User: The target is DNA translocase FtsK from Aeromonadaceae.

Target sequence: MFNALGGEEACDGRSVSKSLPETKRQGEEDALYQPAVEFVTESGRASVSAIQRHFRIGYNRAAWLTEAMESGGVISKPDSQGLRKVIAKGAA

Starting antibody Fv: VH: QVQLVQSGAEVKKPGASVKVSCKGSGYTFIKRNIHWVRQAPGQRLEWIGEIVPLLGTAKYNQKFKGRVTLTVDISASTAYMELSSLRSEDTAVYYCARYDPTFNLDIWGQGTLVTVSS VL: DVVMTQSPLSLPVTPGEPASISCRSSQSLLDGDGLILLNWYLQKPGQSPQLLIYGASNRFSGVPDRFSGSGSGTDFTLKISRVEAEDVGVYYCMQSLHDPWTFGQGTKVEIK

Here is the predicted structure of the unmutated complex.
């Protein structure tokens, strides 16, 4: 139902009354992408496990979100210890 | 002004079920997970589980798996905890709490006393 | 399950004096992002828990600076530099790194 994030518009005015379906799993098109961006930015936690635990999702989906956020400049590549940093954005 | 308001006290017999509600206000309900924690008389706090309103998915303390169900009604900004096959040791105050990515469980409901007696 | 052990379990204090509460976890609470997932809560008589300290050492909004938290790994301490009458209640540490989330037994602070 939410393939277009899905069916929720980016515009003001409407909210989804039901939980998001599990219909998008490809990186930035995932319905969780923007929620994941918010999570890492607010918490400072960018590891795959932190995302898994927060959203209660499987490893593969969390890894896809992490890779998409890296490609989108939201979080760094992992360092030699596997740690990623949240990349500061300019003002809103 | 952020609040979680829970349903009132319940008295139940062993073997029955109870459903406790937790209505959130003052924030965007779908964006924050809700946790459930209970406290039996004189005992420590005990984590029951968590629901992700965005996905409708839940994670349970294995101790309660099979007897507890967490759900949400996004349009009513309300989370629910249902506990079945009640026993006397389930007598406790049941709390809902909001998860914040920075602060963790930052806002708690007022608690709902559930009494299980024969 | 990660066991959280508090001491003392009962702490009578004279107003104006310091108090110190220990919390030990059976496993490290340091996550893969370098954050410590240990919170302290106060449950005043007849009330729900309220957040005091998050991330082992950070005061939550509105918490007086007489409260401080410290520690890392598995050993954590909550200190109250001068106990006031309003600080009476049961203090709990909580870990949120390992499922299931677990709490300490509680430390009852009361005025003697």
């Amino acid at each position: 139902m939410f393939n277009a994030l899905g069916g929720e518009e980016a515009c003001d005015g409407r909210s989804v009354s039901k939980s998001l379906p599990e219909t998008k799993r490809q990186g930035e098109e995932d319905a969780l992408y923007q929620p994941a961006v918010e999570f890492v930015t607010e918490s400072g936690r960018a590891s795959v496990s932190a995302i898994q635990r927060h959203f209660r999702i499987g490893y593969n989906r969390a890894a896809w979100l992490t890779e998409a956020m890296e490609s989108g400049g939201v979080i760094s590549k992992p360092d030699s210890q596997g740690l990623r940093k949240v990349i500061a954005k300019g003002a809103a | 002004q952020v609040q979680l308001v829970q349903s009132g006290a319940e008295v139940k017999k062993p073997g029955a079920s109870v459903k406790v509600s937790c209505k959130g206000s003052g924030y965007t309900f779908i964006k924050r997970n809700i946790h459930w924690v209970r406290q039996a008389p004189g005992q420590r706090l005990e984590w029951i589980g968590e629901i992700v309103p965005l996905l409708g998915t839940a994670k349970y303390n294995q101790k309660f798996k099979g007897r507890v169900t967490l759900t949400v009604d996004i349009s009513a900004s309300t989370a629910y905890m249902e506990l079945s096959s009640l026993r006397s040791e389930d007598t406790a105050v049941y709390y809902c709490a909001r998860y914040d990515p920075t602060f963790n469980l930052d806002i708690w409901g007022q608690g709902t006393l559930v009494t299980v007696s024969s | 399950d990660v066991v959280m052990t508090q001491s003392p379990l009962s702490l009578p204090v004279t107003p104006g004096e310091p108090a110190s509460i220990s919390c030990r976890s059976s496993q490290s609470l340091l996550d893969g992002d370098g954050l410590i997932l240990l919170n302290w809560y106060l449950q005043k008589p007849g009330q729900s828990p309220q957040l005091l300290i998050y991330g082992a050492s950070n005061r939550f909004s509105g918490v007086p600076d007489r409260f401080s938290g410290s520690g890392s790994g598995t050993d954590f301490t909550l200190k109250i530099s001068r106990v006031e009458a309003e600080d009476v209640g049961v203090y709990y540490c909580m870990q949120s790194l390992h499922d299931p989330w677990t709490f300490g037994q509680g430390t009852k602070v009361e005025i003697k």

Expert: All structures and binding effects described here are predicted, not measured.

User: Numbering sequentially along each chain, with H: for heavy, L: for light and no prefix for the target, what happens to affinity when H:Tyr99→Leu is introduced?

Expert: Predicted affinity rises. In CDR-H3, tyrosine hydrogen-bonds to Arg45 and rests against His54, whereas leucine only grazes His54. H:Thr102 also loses its hydrogen bond to the Glu42 backbone, but H:Phe103 now settles against Phe39, Arg53 and His54. The smaller residue may make room for that ring. This variant becomes the running best.

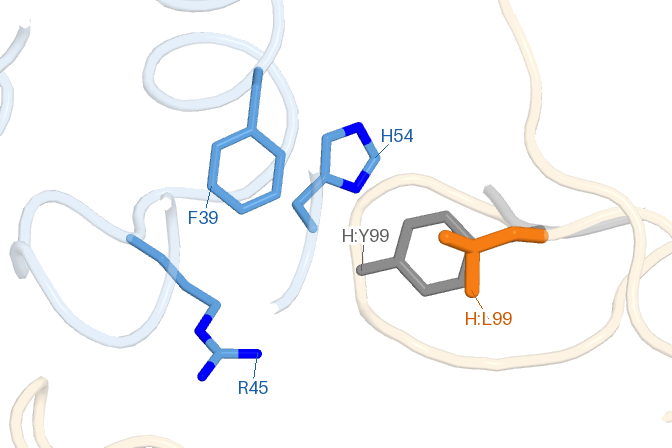
H:Tyr99→Leu, with the old side chain gray, the new one orange, and target residues Phe39, Arg45 and His54 blue. Throughout, dashed lines are the polar contacts of just the one model drawn; some don't hold up in repeat predictions, and the text doesn't count them.

User: If the H:Glu50→Tyr variant were built, would it beat the running best?

Expert: Probably not; it is predicted to fall far short. This CDR-H2 glutamate forms a salt bridge with Arg56, which a bulky, neutral ring cannot reproduce. That loss is a plausible cause, though no reliable binding arrangement emerges for the variant.

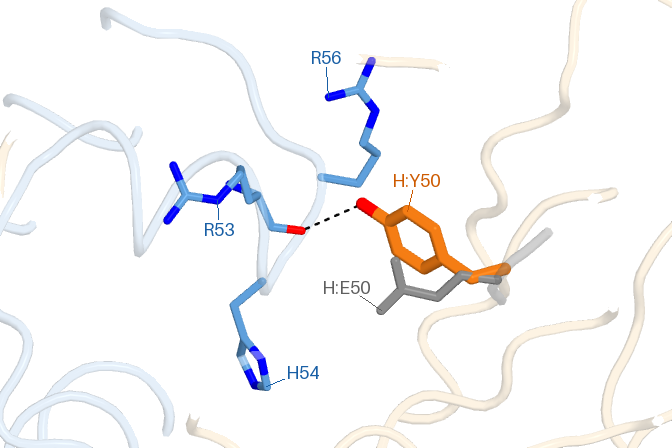
H:Glu50→Tyr with target residues Arg53, His54 and Arg56.

User: Does L:Gly32→Pro hurt binding?

Expert: No, modelled binding is essentially unchanged. Glycine in CDR-L1 brushes Leu83, and proline adds only faint contact with Ser47 and Ser49. The loop seems to tolerate the stiffer residue without profiting, so glycine stays.

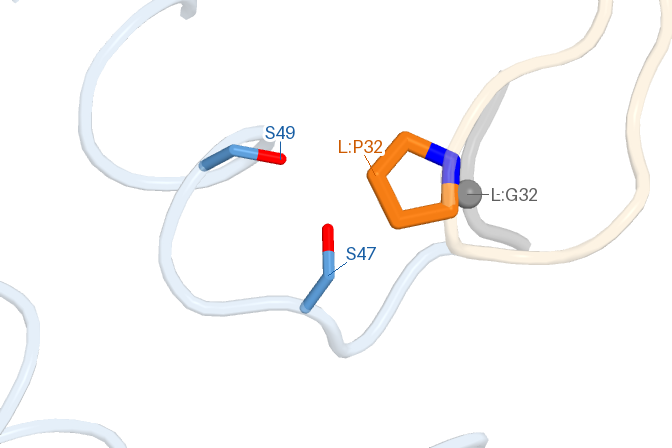
L:Gly32→Pro with target residues Ser47 and Ser49.

User: Does H:Asn33→Gly reduce binding?

Expert: No, binding is expected to hold. The CDR-H1 asparagine hydrogen-bonds to the His54 backbone, while glycine makes no lasting contact. That bond apparently contributes little overall, perhaps because water serves its partners equally well. The running best keeps asparagine.

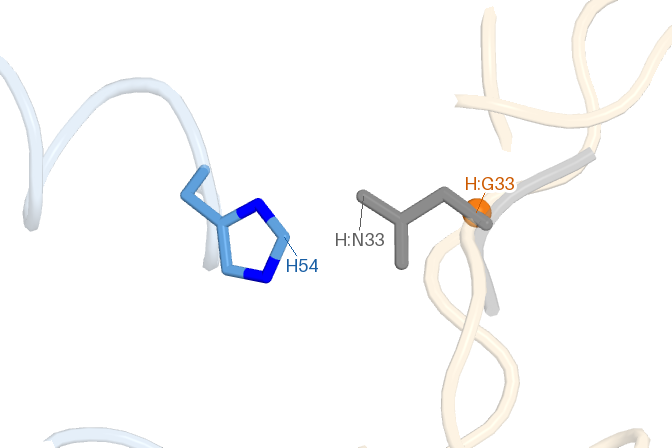
H:Asn33→Gly with target residue His54.

User: Does H:Asn33→Leu weaken or strengthen the grip on the target?

Expert: It greatly weakens the predicted grip, and the antibody can no longer be placed with confidence. Since glycine also gives up the His54 hydrogen bond without penalty, the likelier problem is fitting a branched, nonpolar side chain beside the target's polar backbone. Asparagine stays.

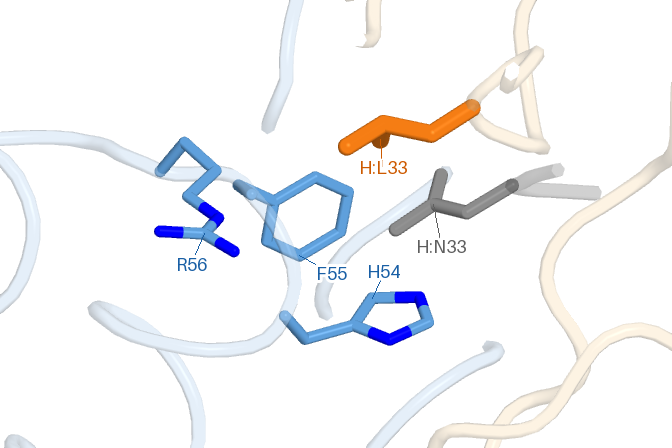
H:Asn33→Leu with target residues His54, Phe55 and Arg56.

User: What happens to affinity with H:Thr102→Arg?

Expert: Computed affinity rises. In the running best, this CDR-H3 threonine has no persistent target contact, and arginine only just reaches Glu42. Attraction between their opposite charges may help, but so light a contact does not fully explain the gain. The replacement is carried forward.

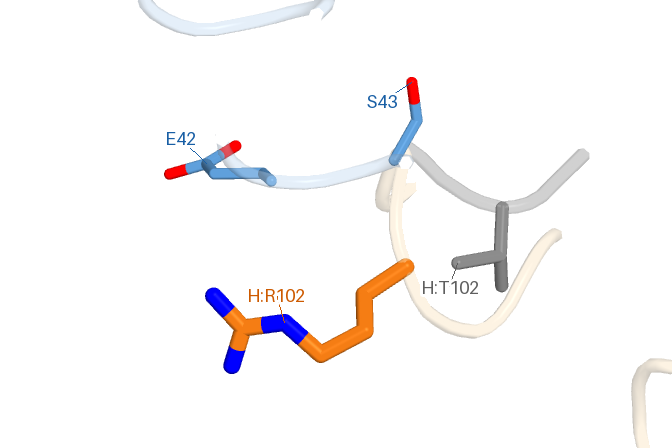
H:Thr102→Arg with target residues Glu42 and Ser43.

User: Would an L:Asp31→Asn variant bind better than the running best?

Expert: Probably not; it is expected to fall short. This CDR-L1 aspartate forms a salt bridge with Arg45, while asparagine merely skims Arg45 and Ser49. L:Asp33 picks up a bridge to Arg45 but loses its packing against Arg45 and Ser47 and its hydrogen bond to the Ser47 backbone. Aspartate and asparagine are similar in size, so the charge probably matters. Aspartate is retained.

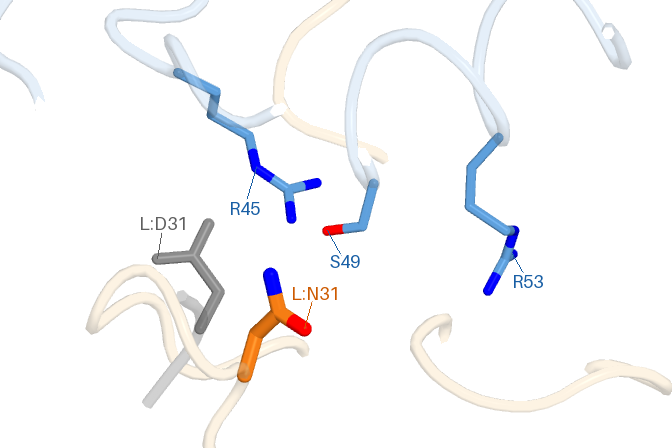
L:Asp31→Asn with target residues Arg45, Ser49 and Arg53.

User: Does H:Lys59→Arg hurt binding?

Expert: Yes, it hurts predicted binding badly. Both side chains lie against Arg56 from CDR-H2, but arginine brings its positive charge close to that of Arg56. The antibody shifts, with L:Asp31 gaining a salt bridge to Arg53 and L:Asp33 losing its packing against Arg45. Repulsion is the likely cause, and lysine stays.

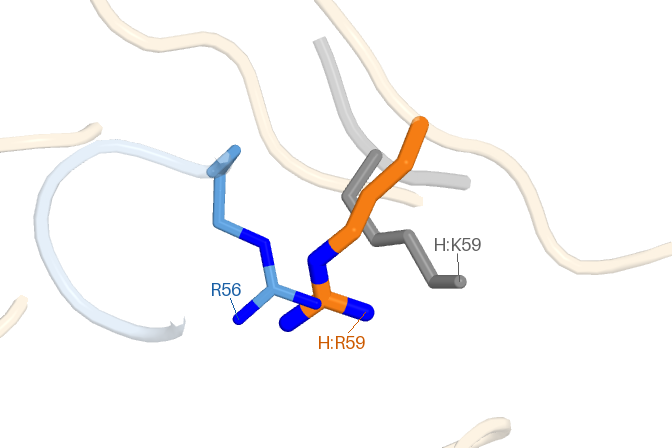
H:Lys59→Arg with target residue Arg56.

User: Does H:Val52→Ile reduce binding?

Expert: Yes, it reduces modelled binding. Either residue at this CDR-H2 position sits against Phe55 and Arg56, so the contacts do not explain the drop. The extra carbon may crowd a snug spot. Valine is kept.

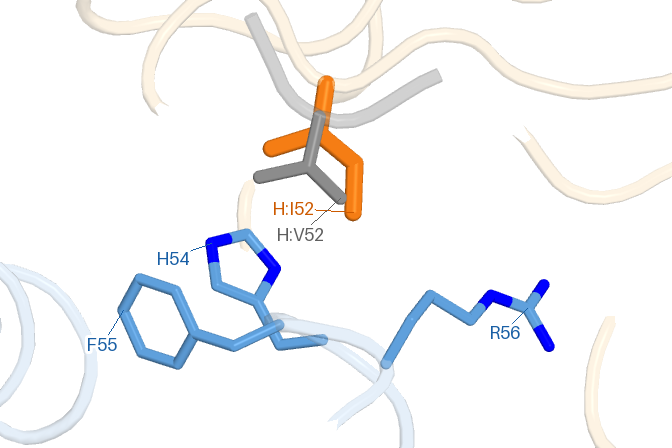
H:Val52→Ile with target residues His54, Phe55 and Arg56.

User: Does H:Thr57→Pro loosen or tighten the grip?

Expert: It is predicted to loosen it. Threonine in CDR-H2 lightly touches Phe55 and Arg56, and proline presses more closely on Arg56. However, proline also restricts the backbone and removes its amide hydrogen, which may cost more than the contact returns. Threonine remains.

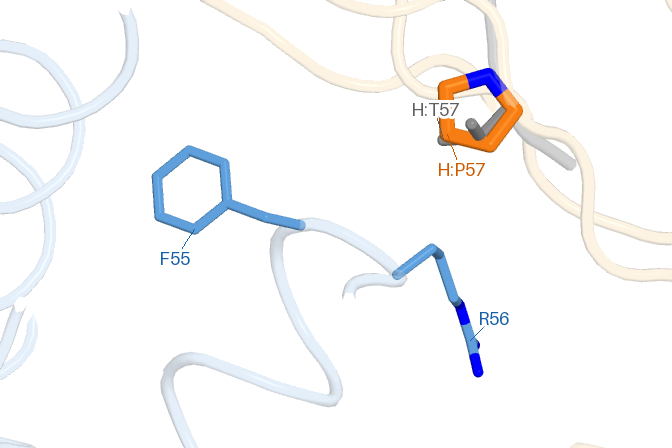
H:Thr57→Pro with target residues Phe55 and Arg56.

User: How does affinity respond to H:Arg102→Pro?

Expert: Predicted affinity falls. Arginine grazes Glu42, proline grazes Glu42 and Ser43, and L:Asp33 gains a salt bridge with Arg45. None of this accounts for a loss, though removing positive charge near Glu42 or constraining CDR-H3 might. Arginine stays.

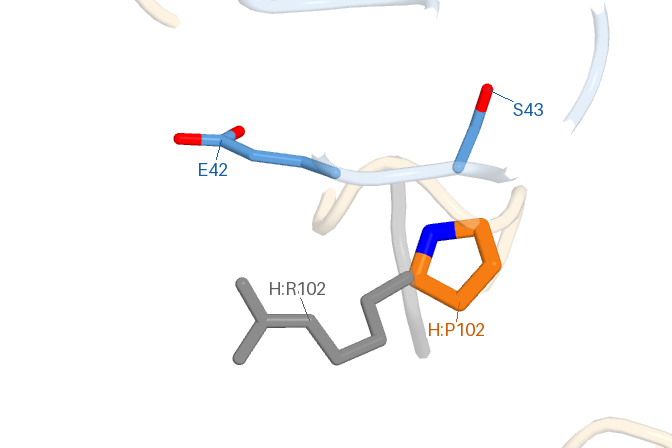
H:Arg102→Pro with target residues Glu42 and Ser43.

User: Assuming L:Leu37→Asp were built, would it beat the running best?

Expert: Most likely yes, according to the prediction. Leucine in CDR-L1 hardly reaches Arg45, whereas aspartate forms salt bridges with both Arg45 and Arg53. Arg53 also gains a bridge to L:Asp31 and packing from L:Leu97. An acid appears to suit this positive patch better than a hydrocarbon does, and this round gives a new running best.

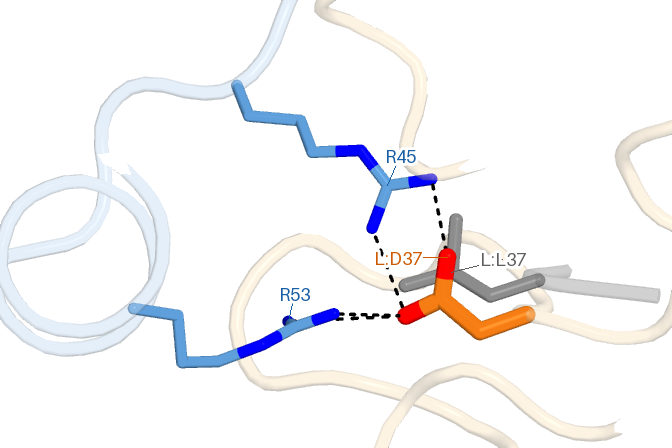
L:Leu37→Asp with target residues Arg45 and Arg53.

User: Does L:Leu35→Ile hurt binding?

Expert: No, computed binding is about the same. Both isomers lean on Arg45 from CDR-L1. H:Pro101 gains contact with Ser43 and H:Phe103 with Ala50, while L:Asp33 trades its Arg45 packing and its hydrogen bonds to the Ala46 and Ser47 backbones for an Arg45 salt bridge. These changes seem to cancel, and leucine is kept.

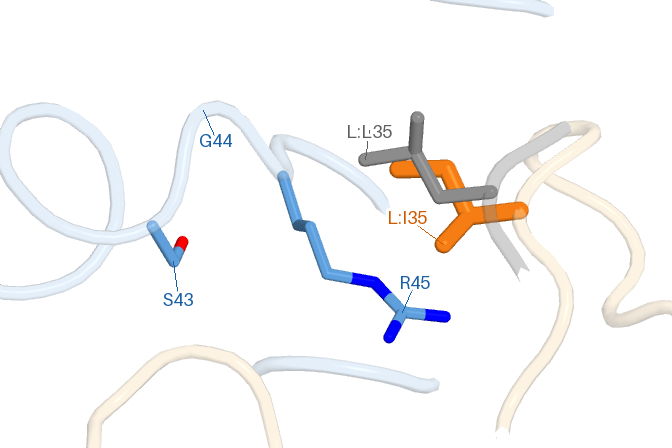
L:Leu35→Ile with target residues Ser43, Gly44 and Arg45.

User: Does H:Lys31→Thr reduce binding?

Expert: No, predicted binding holds. The CDR-H1 lysine forms a salt bridge with Glu38, and threonine finds no stable partner. Salt bridges exposed to water often add little, which may be the case here. The running best retains lysine.

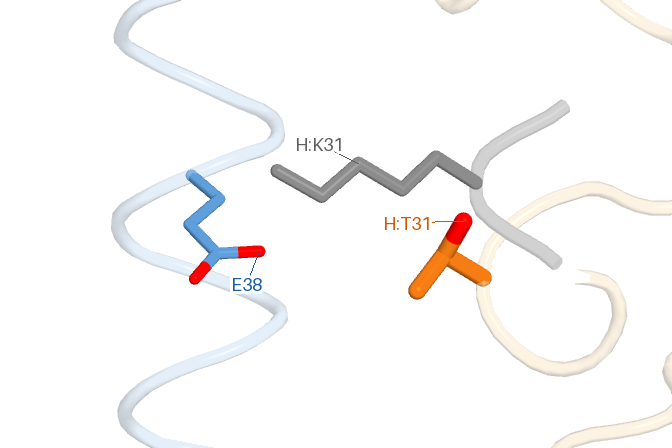
H:Lys31→Thr with target residue Glu38.

User: Does H:Leu55→Ile weaken or strengthen the grip?

Expert: Neither; the modelled grip is essentially unchanged. Both residues give CDR-H2 a hydrophobic contact with Leu32, which seems indifferent to their branching. H:Thr57 gains a hydrogen bond to the Phe55 backbone without evident benefit. Leucine stays.

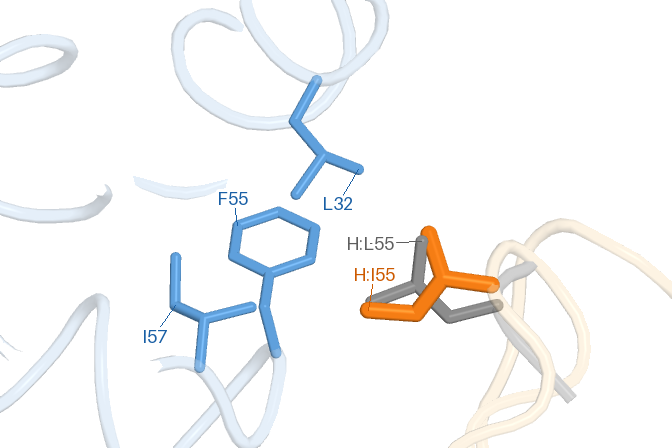
H:Leu55→Ile with target residues Leu32, Phe55 and Ile57.

User: What happens to affinity when L:Leu35→Phe is introduced?

Expert: Expected affinity holds steady. Phenylalanine keeps leucine's contact with Arg45 and also covers Gly44. Together with the isoleucine round, this suggests that the position accepts several hydrophobic shapes without rewarding size. The replacement is not carried forward.

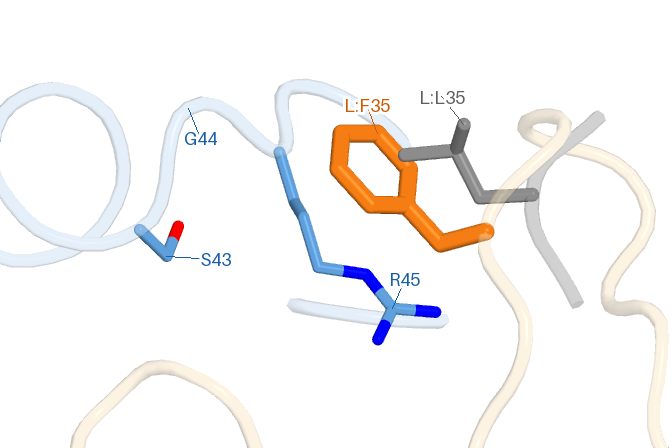
L:Leu35→Phe with target residues Ser43, Gly44 and Arg45.

User: Which design is best overall?

Expert: The H:Tyr99→Leu/H:Thr102→Arg/L:Leu37→Asp variant, which is predicted to bind far better than the start and has a confidently modelled interface.

Its sequences: VH: QVQLVQSGAEVKKPGASVKVSCKGSGYTFIKRNIHWVRQAPGQRLEWIGEIVPLLGTAKYNQKFKGRVTLTVDISASTAYMELSSLRSEDTAVYYCARLDPRFNLDIWGQGTLVTVSS VL: DVVMTQSPLSLPVTPGEPASISCRSSQSLLDGDGLIDLNWYLQKPGQSPQLLIYGASNRFSGVPDRFSGSGSGTDFTLKISRVEAEDVGVYYCMQSLHDPWTFGQGTKVEIK

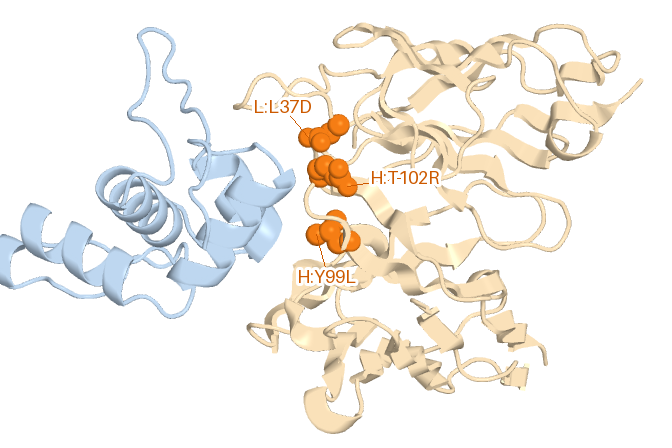
The whole final complex, with the target pale blue, the binder pale orange and the side chains that differ from the start as orange spheres.

User: What does this target want from a binder?

Expert: The predictions favor acids facing its arginines: L:Asp31 and L:Asp37 at Arg45 and Arg53, and H:Glu50 at Arg56. L:Asp99 also pairs with Arg56, and L:Asp33 hydrogen-bonds to Ala46 and Ser47, though neither is varied here.

In CDR-H3 they favor leucine over tyrosine at H:99, with H:Phe103 lying against Phe39, Arg45, Arg53 and His54, and arginine at H:102, which rests against Ser43 in the final model. H:Pro101, H:Val52, H:Leu54 and H:Leu55 supply further nonpolar contact. L:35 and H:55 tolerate the hydrophobic alternatives tried, while the polar contacts of H:Lys31 and H:Asn33 each appear dispensable.

The largest predicted penalties come from tyrosine at H:50, leucine at H:33 and arginine at H:59. The predictions also argue against neutralizing L:Asp31, enlarging H:Val52 to isoleucine, or placing proline at H:57 or H:102.